Student: Which surface of the target does this binder cover?

Tutor: A helical face and the adjoining strands of antibiotic biosynthesis monooxygenase from Iodobacter ciconiae. Every structure and binding outcome here is computed, not measured.

Student: The target is: MVGPVSPPPSNSNKHRPHTMSMYIFATLESLPHTVEEVRAVLRNMAVSSRQEPGCLHYQLLQSAEQPTLLHVFEEYKDAESISAHQASPHYQNYRQIISDKLARQPSVTIMTSLLTDRSGH

The 90-residue minibinder, our first reference, is: MKMFKNPFDLIIYILSSNLAEYEKDFVLEFFQNTLVIYKILAKGLSKEELIERYKRSYKKVSKKFESPELKKYVEIVYEYVLELIKEGKI

Folding the sequences together gives this model.
């Protein structure tokens, strides 16, 4: 493993030549009357998830044409970070709270990058 | 010895549990995501590396479950997938 390093160059000790990010695209569909509740729960999830050491990005999105469709785009530094996210107290609480507010089970797709050029060039 | 011959038997076992419905959904999601993740990782790791990485990851994750009943079923999923890896089926 290449060790992380620091500031002017990339990532000597704080970082690595990092190409192993894993991504999640999740879709939730609220019931017609729960959209605001689902948005609130997802905002709380975003706050907590962004504090996880392994969460590099967490974005909450709403379909412009169908307001009951909500999407989450997530980036984790490694597979273990996804497992840690799923096991977190905030994820477990989210699953409990959201369980009766959705039209169907969330769709979750785990992805890897096809493009590895993350450097400044 | 394997408790389950195939994934459908495991899924039925989870669905037949006394877990809350959202907990059943969680365990099934954990199972699916674990399969996807380790299938991806298998493309770049030896079987031995995959086993070691999976055991290490689970050891950290298992500490985060407070519900004994939920933890029981999460561990059953862990053992099933570990056996798949050992058998070269992932």
């Amino acid at each position: 493993m290449v060790g992380p390093v620091s500031p002017p160059p990339s990532n000597s000790n704080k970082h690595r030549p990092h190409t192993m990010s894993m991504y999640i695209f999740a879709t939730l569909e609220s019931l017609p009357h729960t959209v605001e509740e689902v948005r609130a729960v997802l905002r709380n999830m975003a706050v907590s998830s962004r504090q996880e050491p392994g969460c590099l990005h967490y974005q909450l999105l709403q379909s412009a044409e169908q307001p009951t469709l909500l999407h989450v785009f997530e980036e984790y530094k490694d597979a273990e970070s996804i497992s840690a996210h799923q096991a977190s107290p905030h994820y477990q609480n989210y699953r409990q709270i959201i369980s009766d507010k959705l039209a169907r089970q969330p769709s979750v797709t785990i992805m890897t990058s096809l493009l590895t050029d993350r450097s400044g060039h | 010895m394997k408790m389950f011959k195939n994934p459908f038997d495991l899924i039925i076992y989870i669905l037949s549990s006394n877990l809350a419905e959202y907990e059943k959904d969680f365990v099934l999601e954990f199972f699916q995501n674990t399969l996807v993740i380790y299938k991806i990782l298998a493309k770049g790791l030896s079987k031995e590396e995959l086993i070691e990485r999976y055991k290490r990851s689970y050891k950290k994750v298992s500490k985060k479950f407070e519900s004994p009943e939920l933890k029981k079923y999460v561990e059953i999923v862990y053992e099933y997938v570990l056996e798949l890896i050992k058998e070269g089926k992932i």

Mutations are always in the binder. Do tyrosine in place of Phe26 and valine in place of Glu29 leave binding intact?

Tutor: No, predicted binding is badly impaired, with no reliable pose. In the reference, both sit on helix 2: Phe26 rests against the target's Gln86 and Tyr91, while Glu29 hydrogen-bonds to Tyr91 and forms a salt bridge with Arg95. Valine can make neither polar link, which may contribute.

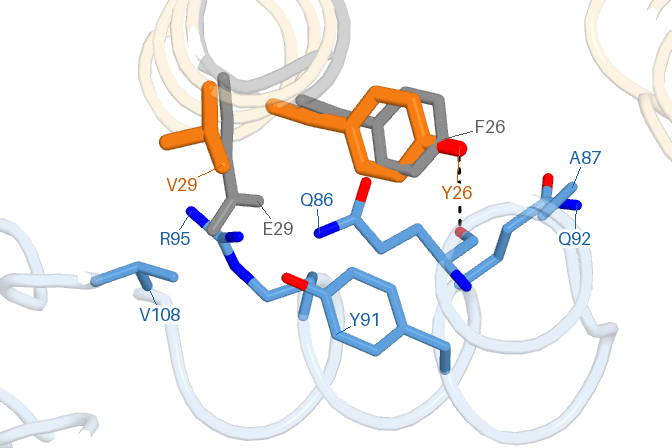
Tyrosine in place of Phe26 and valine in place of Glu29 near the target's Tyr91 and Arg95, with old side chains gray, new ones orange and target residues blue. These views use one predicted model apiece and draw its polar contacts as dashes; the description keeps to bonds found in a majority of the models.

Student: Is arginine in place of Phe26, with methionine in place of Phe30, better, worse or the same?

Tutor: Much worse, with no dependable predicted complex. Phe30 only grazes the target's Gln86, so I suspect the trade of Phe26's packing ring for a positive charge near the target's Arg95.

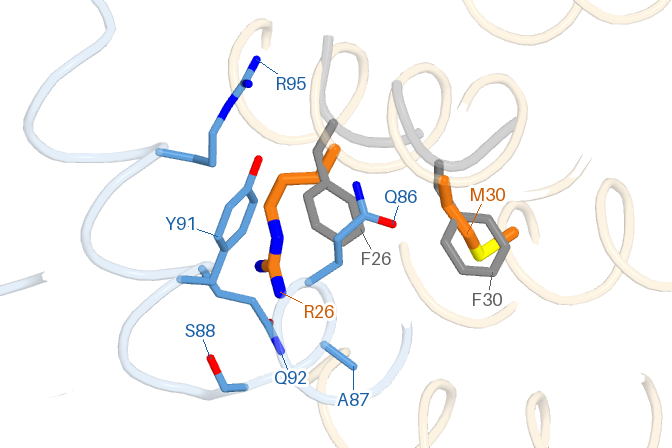
Arginine in place of Phe26 and methionine in place of Phe30, overlaid on the reference pose near the target's Gln86 and Tyr91.

Student: True or false: histidine in place of both Val61 and Leu70 would boost affinity.

Tutor: False; predicted affinity plunges, and the pose is uncertain. Val61, on helix 3, meets the target's small Ser83 and Ala87, where a ring may not fit. Leu70, on helix 4, hardly reaches the target's Gln92.

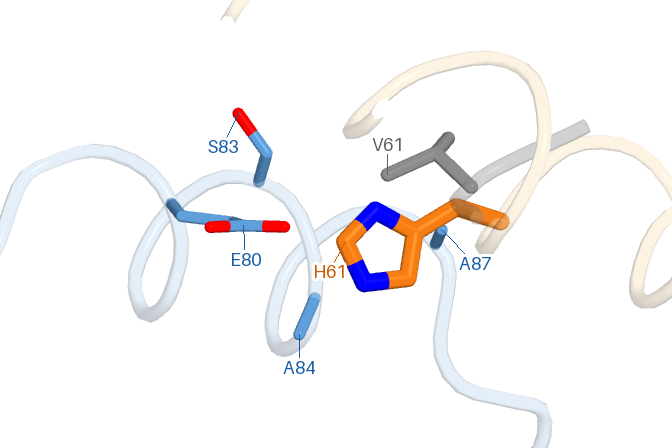
Histidine in place of Val61, beside the target's Ser83 and Ala87.

Student: Does arginine in place of Glu29, with isoleucine in place of Val61, favour binding?

Tutor: It strongly disfavours it, and the prediction settles on no pose. Reversing the charge opposite the target's Arg95 could turn attraction into repulsion, though isoleucine also adds bulk near its Ser83.

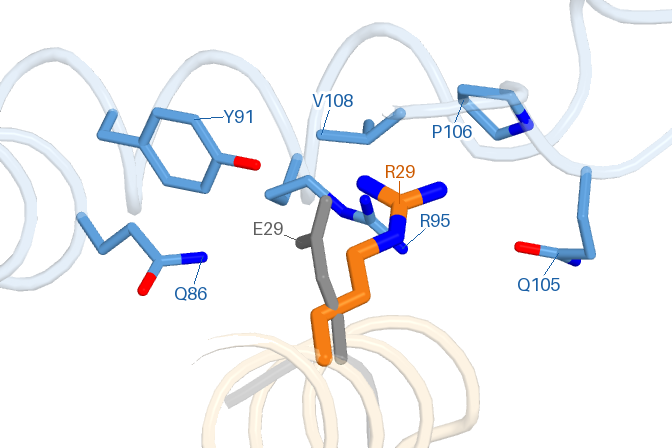
Arginine in place of Glu29, overlaid on the reference pose near the target's Tyr91 and Arg95.

Student: Would ordering methionine in place of Phe26 and phenylalanine in place of Ile40 give me a better binder?

Tutor: No, expect a far worse one, without a trustworthy pose. Methionine lacks the flat ring that meets the target's Tyr91, and phenylalanine may crowd its Met22 and Thr112, where Ile40 rests.

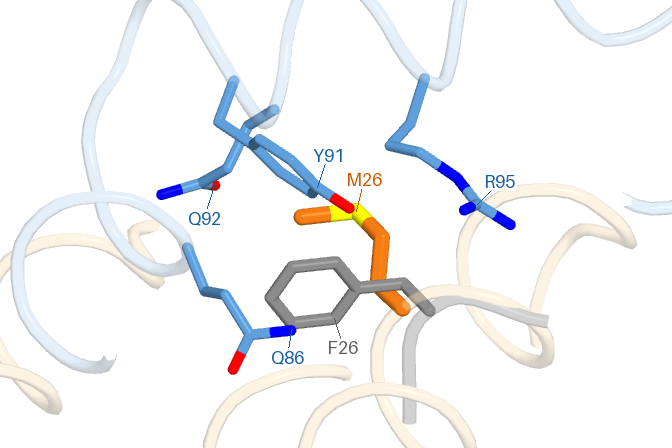
Methionine in place of Phe26, overlaid on the reference pose near the target's Gln86 and Tyr91.

Student: Verdict on alanine in place of Asp25 and methionine in place of Asn33?

Tutor: Detrimental, as predicted. On helix 2, methionine extends Asn33's contact with the target's Ile110 to Gln86 and Val108. But alanine loses Asp25's hydrogen bond and packing with the target's Gln105, and only brushes Arg95. That loss may outweigh the gain.

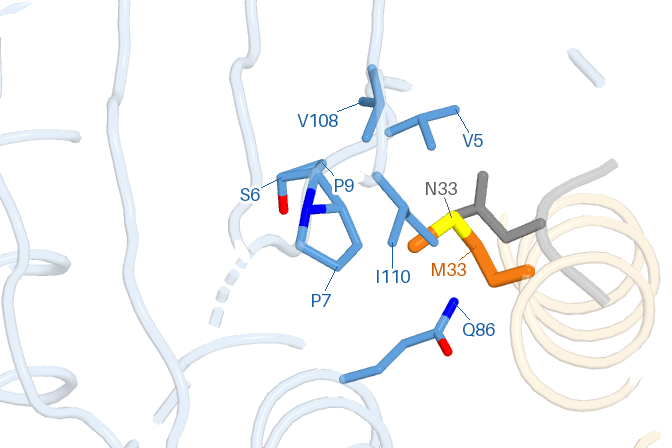
Methionine in place of Asn33, near the target's Gln86, Val108 and Ile110.

Student: Does binding survive methionine in place of Tyr22 and tyrosine in place of Phe26?

Tutor: No, modelled binding suffers severely, and no clear pose emerges. Tyr22, on helix 2, lies across the target's Arg95, Gln96 and Ser99, which a slimmer chain may cover poorly. Tyrosine at 26 again comes paired, so its share is unknown.

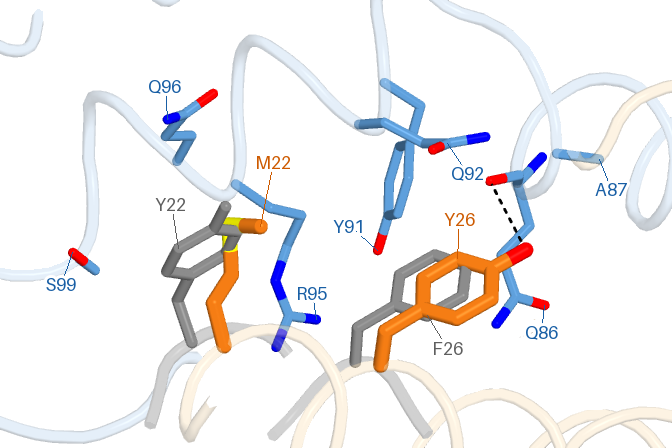
Methionine in place of Tyr22 and tyrosine in place of Phe26, near the target's Tyr91, Arg95 and Gln96.

Student: How does arginine in place of Glu29, with leucine in place of Phe65, compare with the reference?

Tutor: Far worse in the prediction, with no convincing placement. The mutant gives up the salt bridge to the target's Arg95, plus the loop ring that lies on its Ala87 and Gln92. Either could matter.

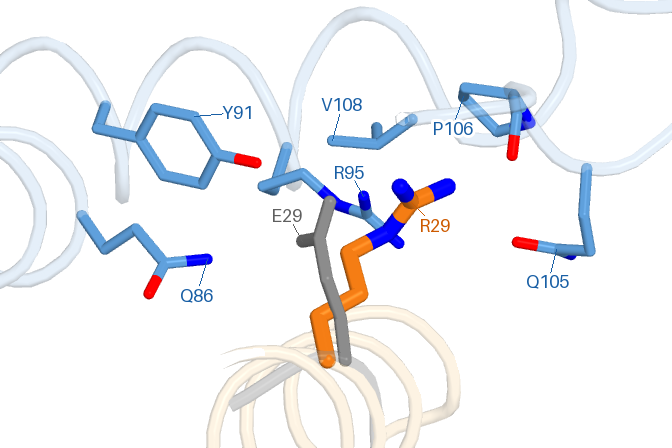
Arginine in place of Glu29, overlaid on the reference pose beside the target's Arg95 and Val108.

Student: True or false: threonine in place of Tyr22 and phenylalanine in place of Leu41 would raise affinity.

Tutor: False; computed affinity drops steeply, leaving the pose unresolved. Threonine is probably too short to span the target's Arg95, Gln96 and Ser99, and a ring may be too bulky where Leu41 meets its Ala79.

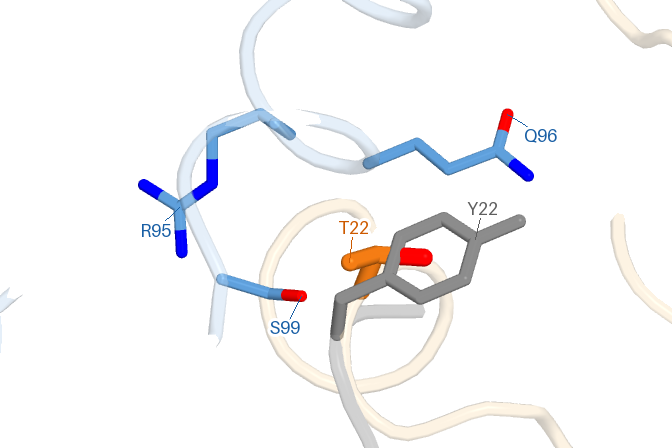
Threonine in place of Tyr22, overlaid on the reference pose near the target's Arg95, Gln96 and Ser99.

Student: Is binding favoured by phenylalanine in place of Tyr22 and proline in place of Phe65?

Tutor: It is heavily disfavoured, with no firm predicted pose. Position 22 loses only a hydroxyl, whereas proline removes the ring against the target's Ala87 and Gln92 and constrains the loop. Proline seems the likelier cause.

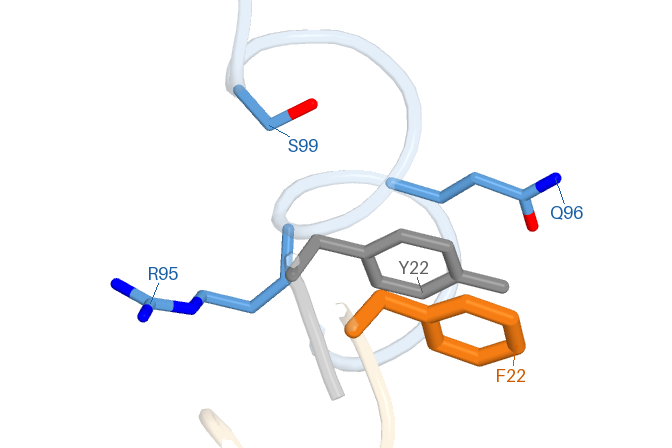
Phenylalanine in place of Tyr22, near the target's Arg95, Gln96 and Ser99.

Student: Would tryptophan in place of Ser57 and arginine in place of Lys64 be a better order?

Tutor: No, a much poorer binder is predicted, its pose uncertain. On helix 3, Ser57 skims the target's Glu80 and Ser83, perhaps leaving no room for tryptophan. Lys64 touches the target's Ala87 and has a backbone hydrogen bond with Gln92; arginine at least keeps its charge.

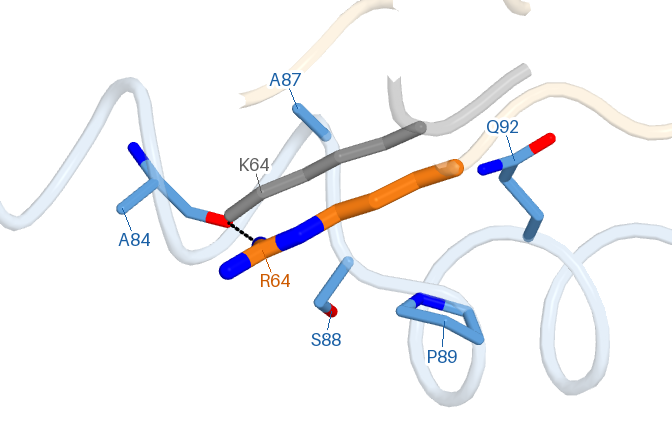
Arginine in place of Lys64, near the target's Ala87 and Gln92.

Student: Your verdict on isoleucine in place of Asp25 and glutamate in place of Val36?

Tutor: Highly detrimental, with no credible modelled complex. Isoleucine cannot replace the hydrogen bond to the target's Gln105, and glutamate brings charge to where Val36 meets its nonpolar Ile110. Both plausibly hurt.

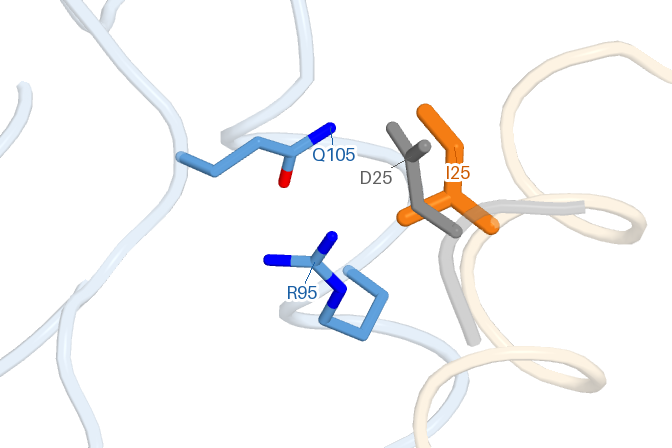
Isoleucine in place of Asp25, near the target's Arg95 and Gln105.

Student: Do valine in place of Asn33 and lysine in place of Arg56 leave binding intact?

Tutor: Yes, and predicted binding improves greatly, making this the reference. Valine keeps the contact with the target's Ile110 and adds Gln86, while position 56 has no lasting contact before or after. A compact nonpolar group may suit Ile110, although valine's effect isn't isolated. The binder's Ile37 gains the target's Met22 and loses Ile82, and Lys64's backbone hydrogen bond goes.

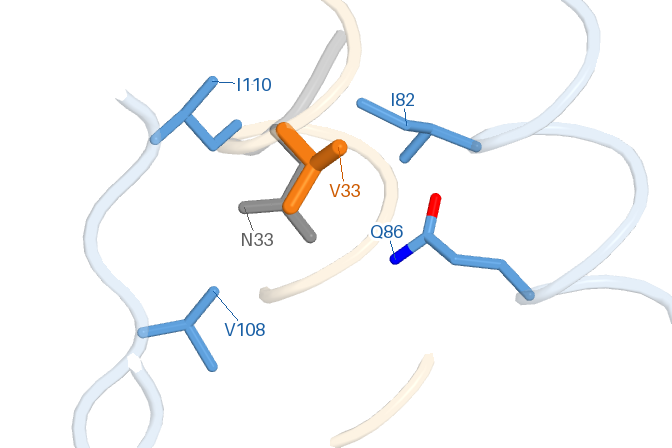
Valine in place of Asn33, near the target's Gln86 and Ile110.

Student: Better, worse or the same with threonine in place of Val61 and asparagine in place of Lys64?

Tutor: Better in the prediction, so both carry forward. Threonine, about valine's size, keeps the target's Ser83 and Ala87 but drops Ala84; asparagine keeps Ala87. The binder's Phe26 and Arg53 stop packing against the target's Gln92 and Glu80, respectively. These contacts don't explain the gain.

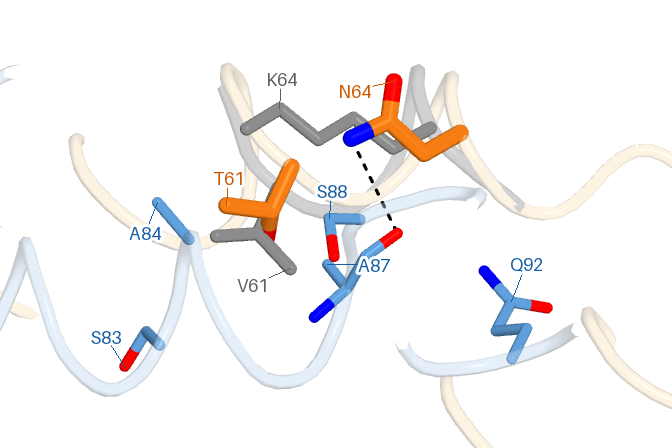
Threonine in place of Val61 and asparagine in place of Lys64, near the target's Ser83, Ala84 and Ala87.

Student: True or false: isoleucine in place of Phe30 and phenylalanine in place of Tyr54 would boost affinity.

Tutor: True, predicted affinity rises, and this becomes the reference. Position 30 still just grazes the target's Gln86, and 54 still has no stable contact, so the effect may be indirect. The binder's Phe26 exchanges Gln86 for the target's Gln92 and Arg95, while Glu29 gains a hydrogen bond to Gln86.

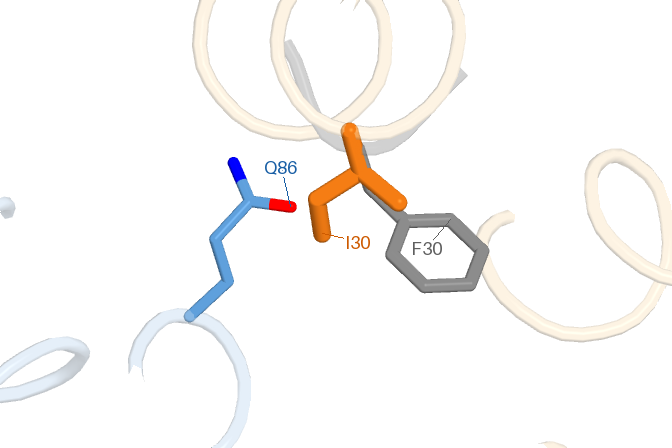
Isoleucine in place of Phe30, beside the target's Gln86.

Student: Does proline in place of Phe26, with glutamate in place of Ser57, favour or disfavour binding?

Tutor: It sharply disfavours predicted binding, and no pose is secure. Proline removes the ring against the target's Tyr91, Gln92 and Arg95 and may kink helix 2. Glutamate could also repel the target's Glu80.

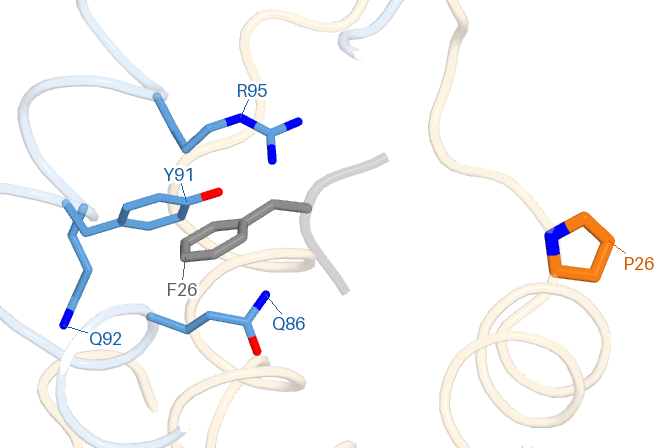
Proline in place of Phe26, overlaid on the reference pose near the target's Tyr91, Gln92 and Arg95.

Student: Would ordering leucine in place of Tyr38 and glutamine in place of Ser57 get me a better binder?

Tutor: No, a worse one is expected. Unlike serine, glutamine packs against the target's Glu80 and Ser83 and hydrogen-bonds to Glu80's backbone. But leucine loses Tyr38's faint touch on Glu80, the binder's Ile37 and Leu41 leave the target's Met22, and Glu29 leaves its Val108. Perhaps the local gain displaces helix 2.

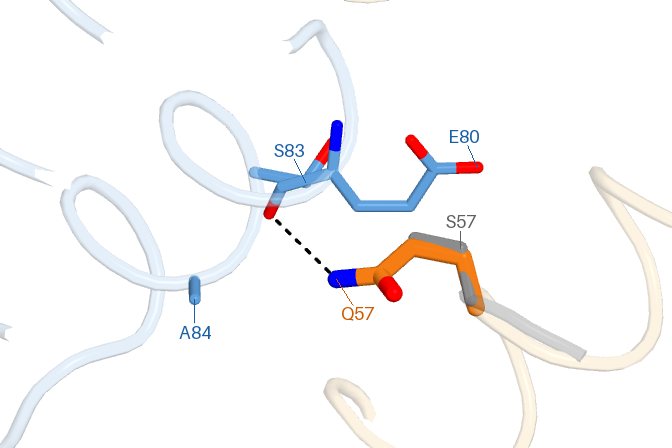
Glutamine in place of Ser57, near the target's Glu80 and Ser83.

Student: Which design is best overall?

Tutor: The one carrying Ile30, Val33, Phe54, Lys56, Thr61 and Asn64, predicted to bind far better than the start, with a confident interface: MKMFKNPFDLIIYILSSNLAEYEKDFVLEIFQVTLVIYKILAKGLSKEELIERFKKSYKKTSKNFESPELKKYVEIVYEYVLELIKEGKI

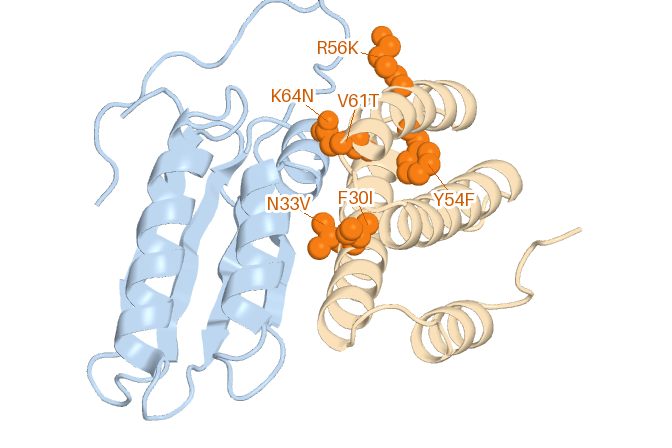
The final complex, with the target pale blue, the binder pale orange and the changed side chains as orange spheres.

Student: So what does this target want?

Tutor: The predictions favour nonpolar binder residues at 33, 36, 37, 40 and 41, covering the target's Ile110, Met22, Ala79 and Ile82. They favour keeping the rings of Tyr22, Phe26 and Phe65 along its stretch from Ala87 to Ser99, and a small side chain at 61 against its Ser83 and Ala87.

Among polar contacts, they favour retaining the binder's Glu29 for the target's Gln86, Tyr91 and Arg95, Asp25 beside its Gln105, and Arg53 paired with its Glu80. In the best design, the binder's Gln32 also hydrogen-bonds to the backbone of the target's Val108.

Mutants with larger residues at 57 or 61, charge at 36, proline at 26 or 65, or any tried replacement for Tyr22, Phe26 or Glu29 all fare worse in the predictions, so avoid those first. Because every mutation comes paired, each preference remains an inference.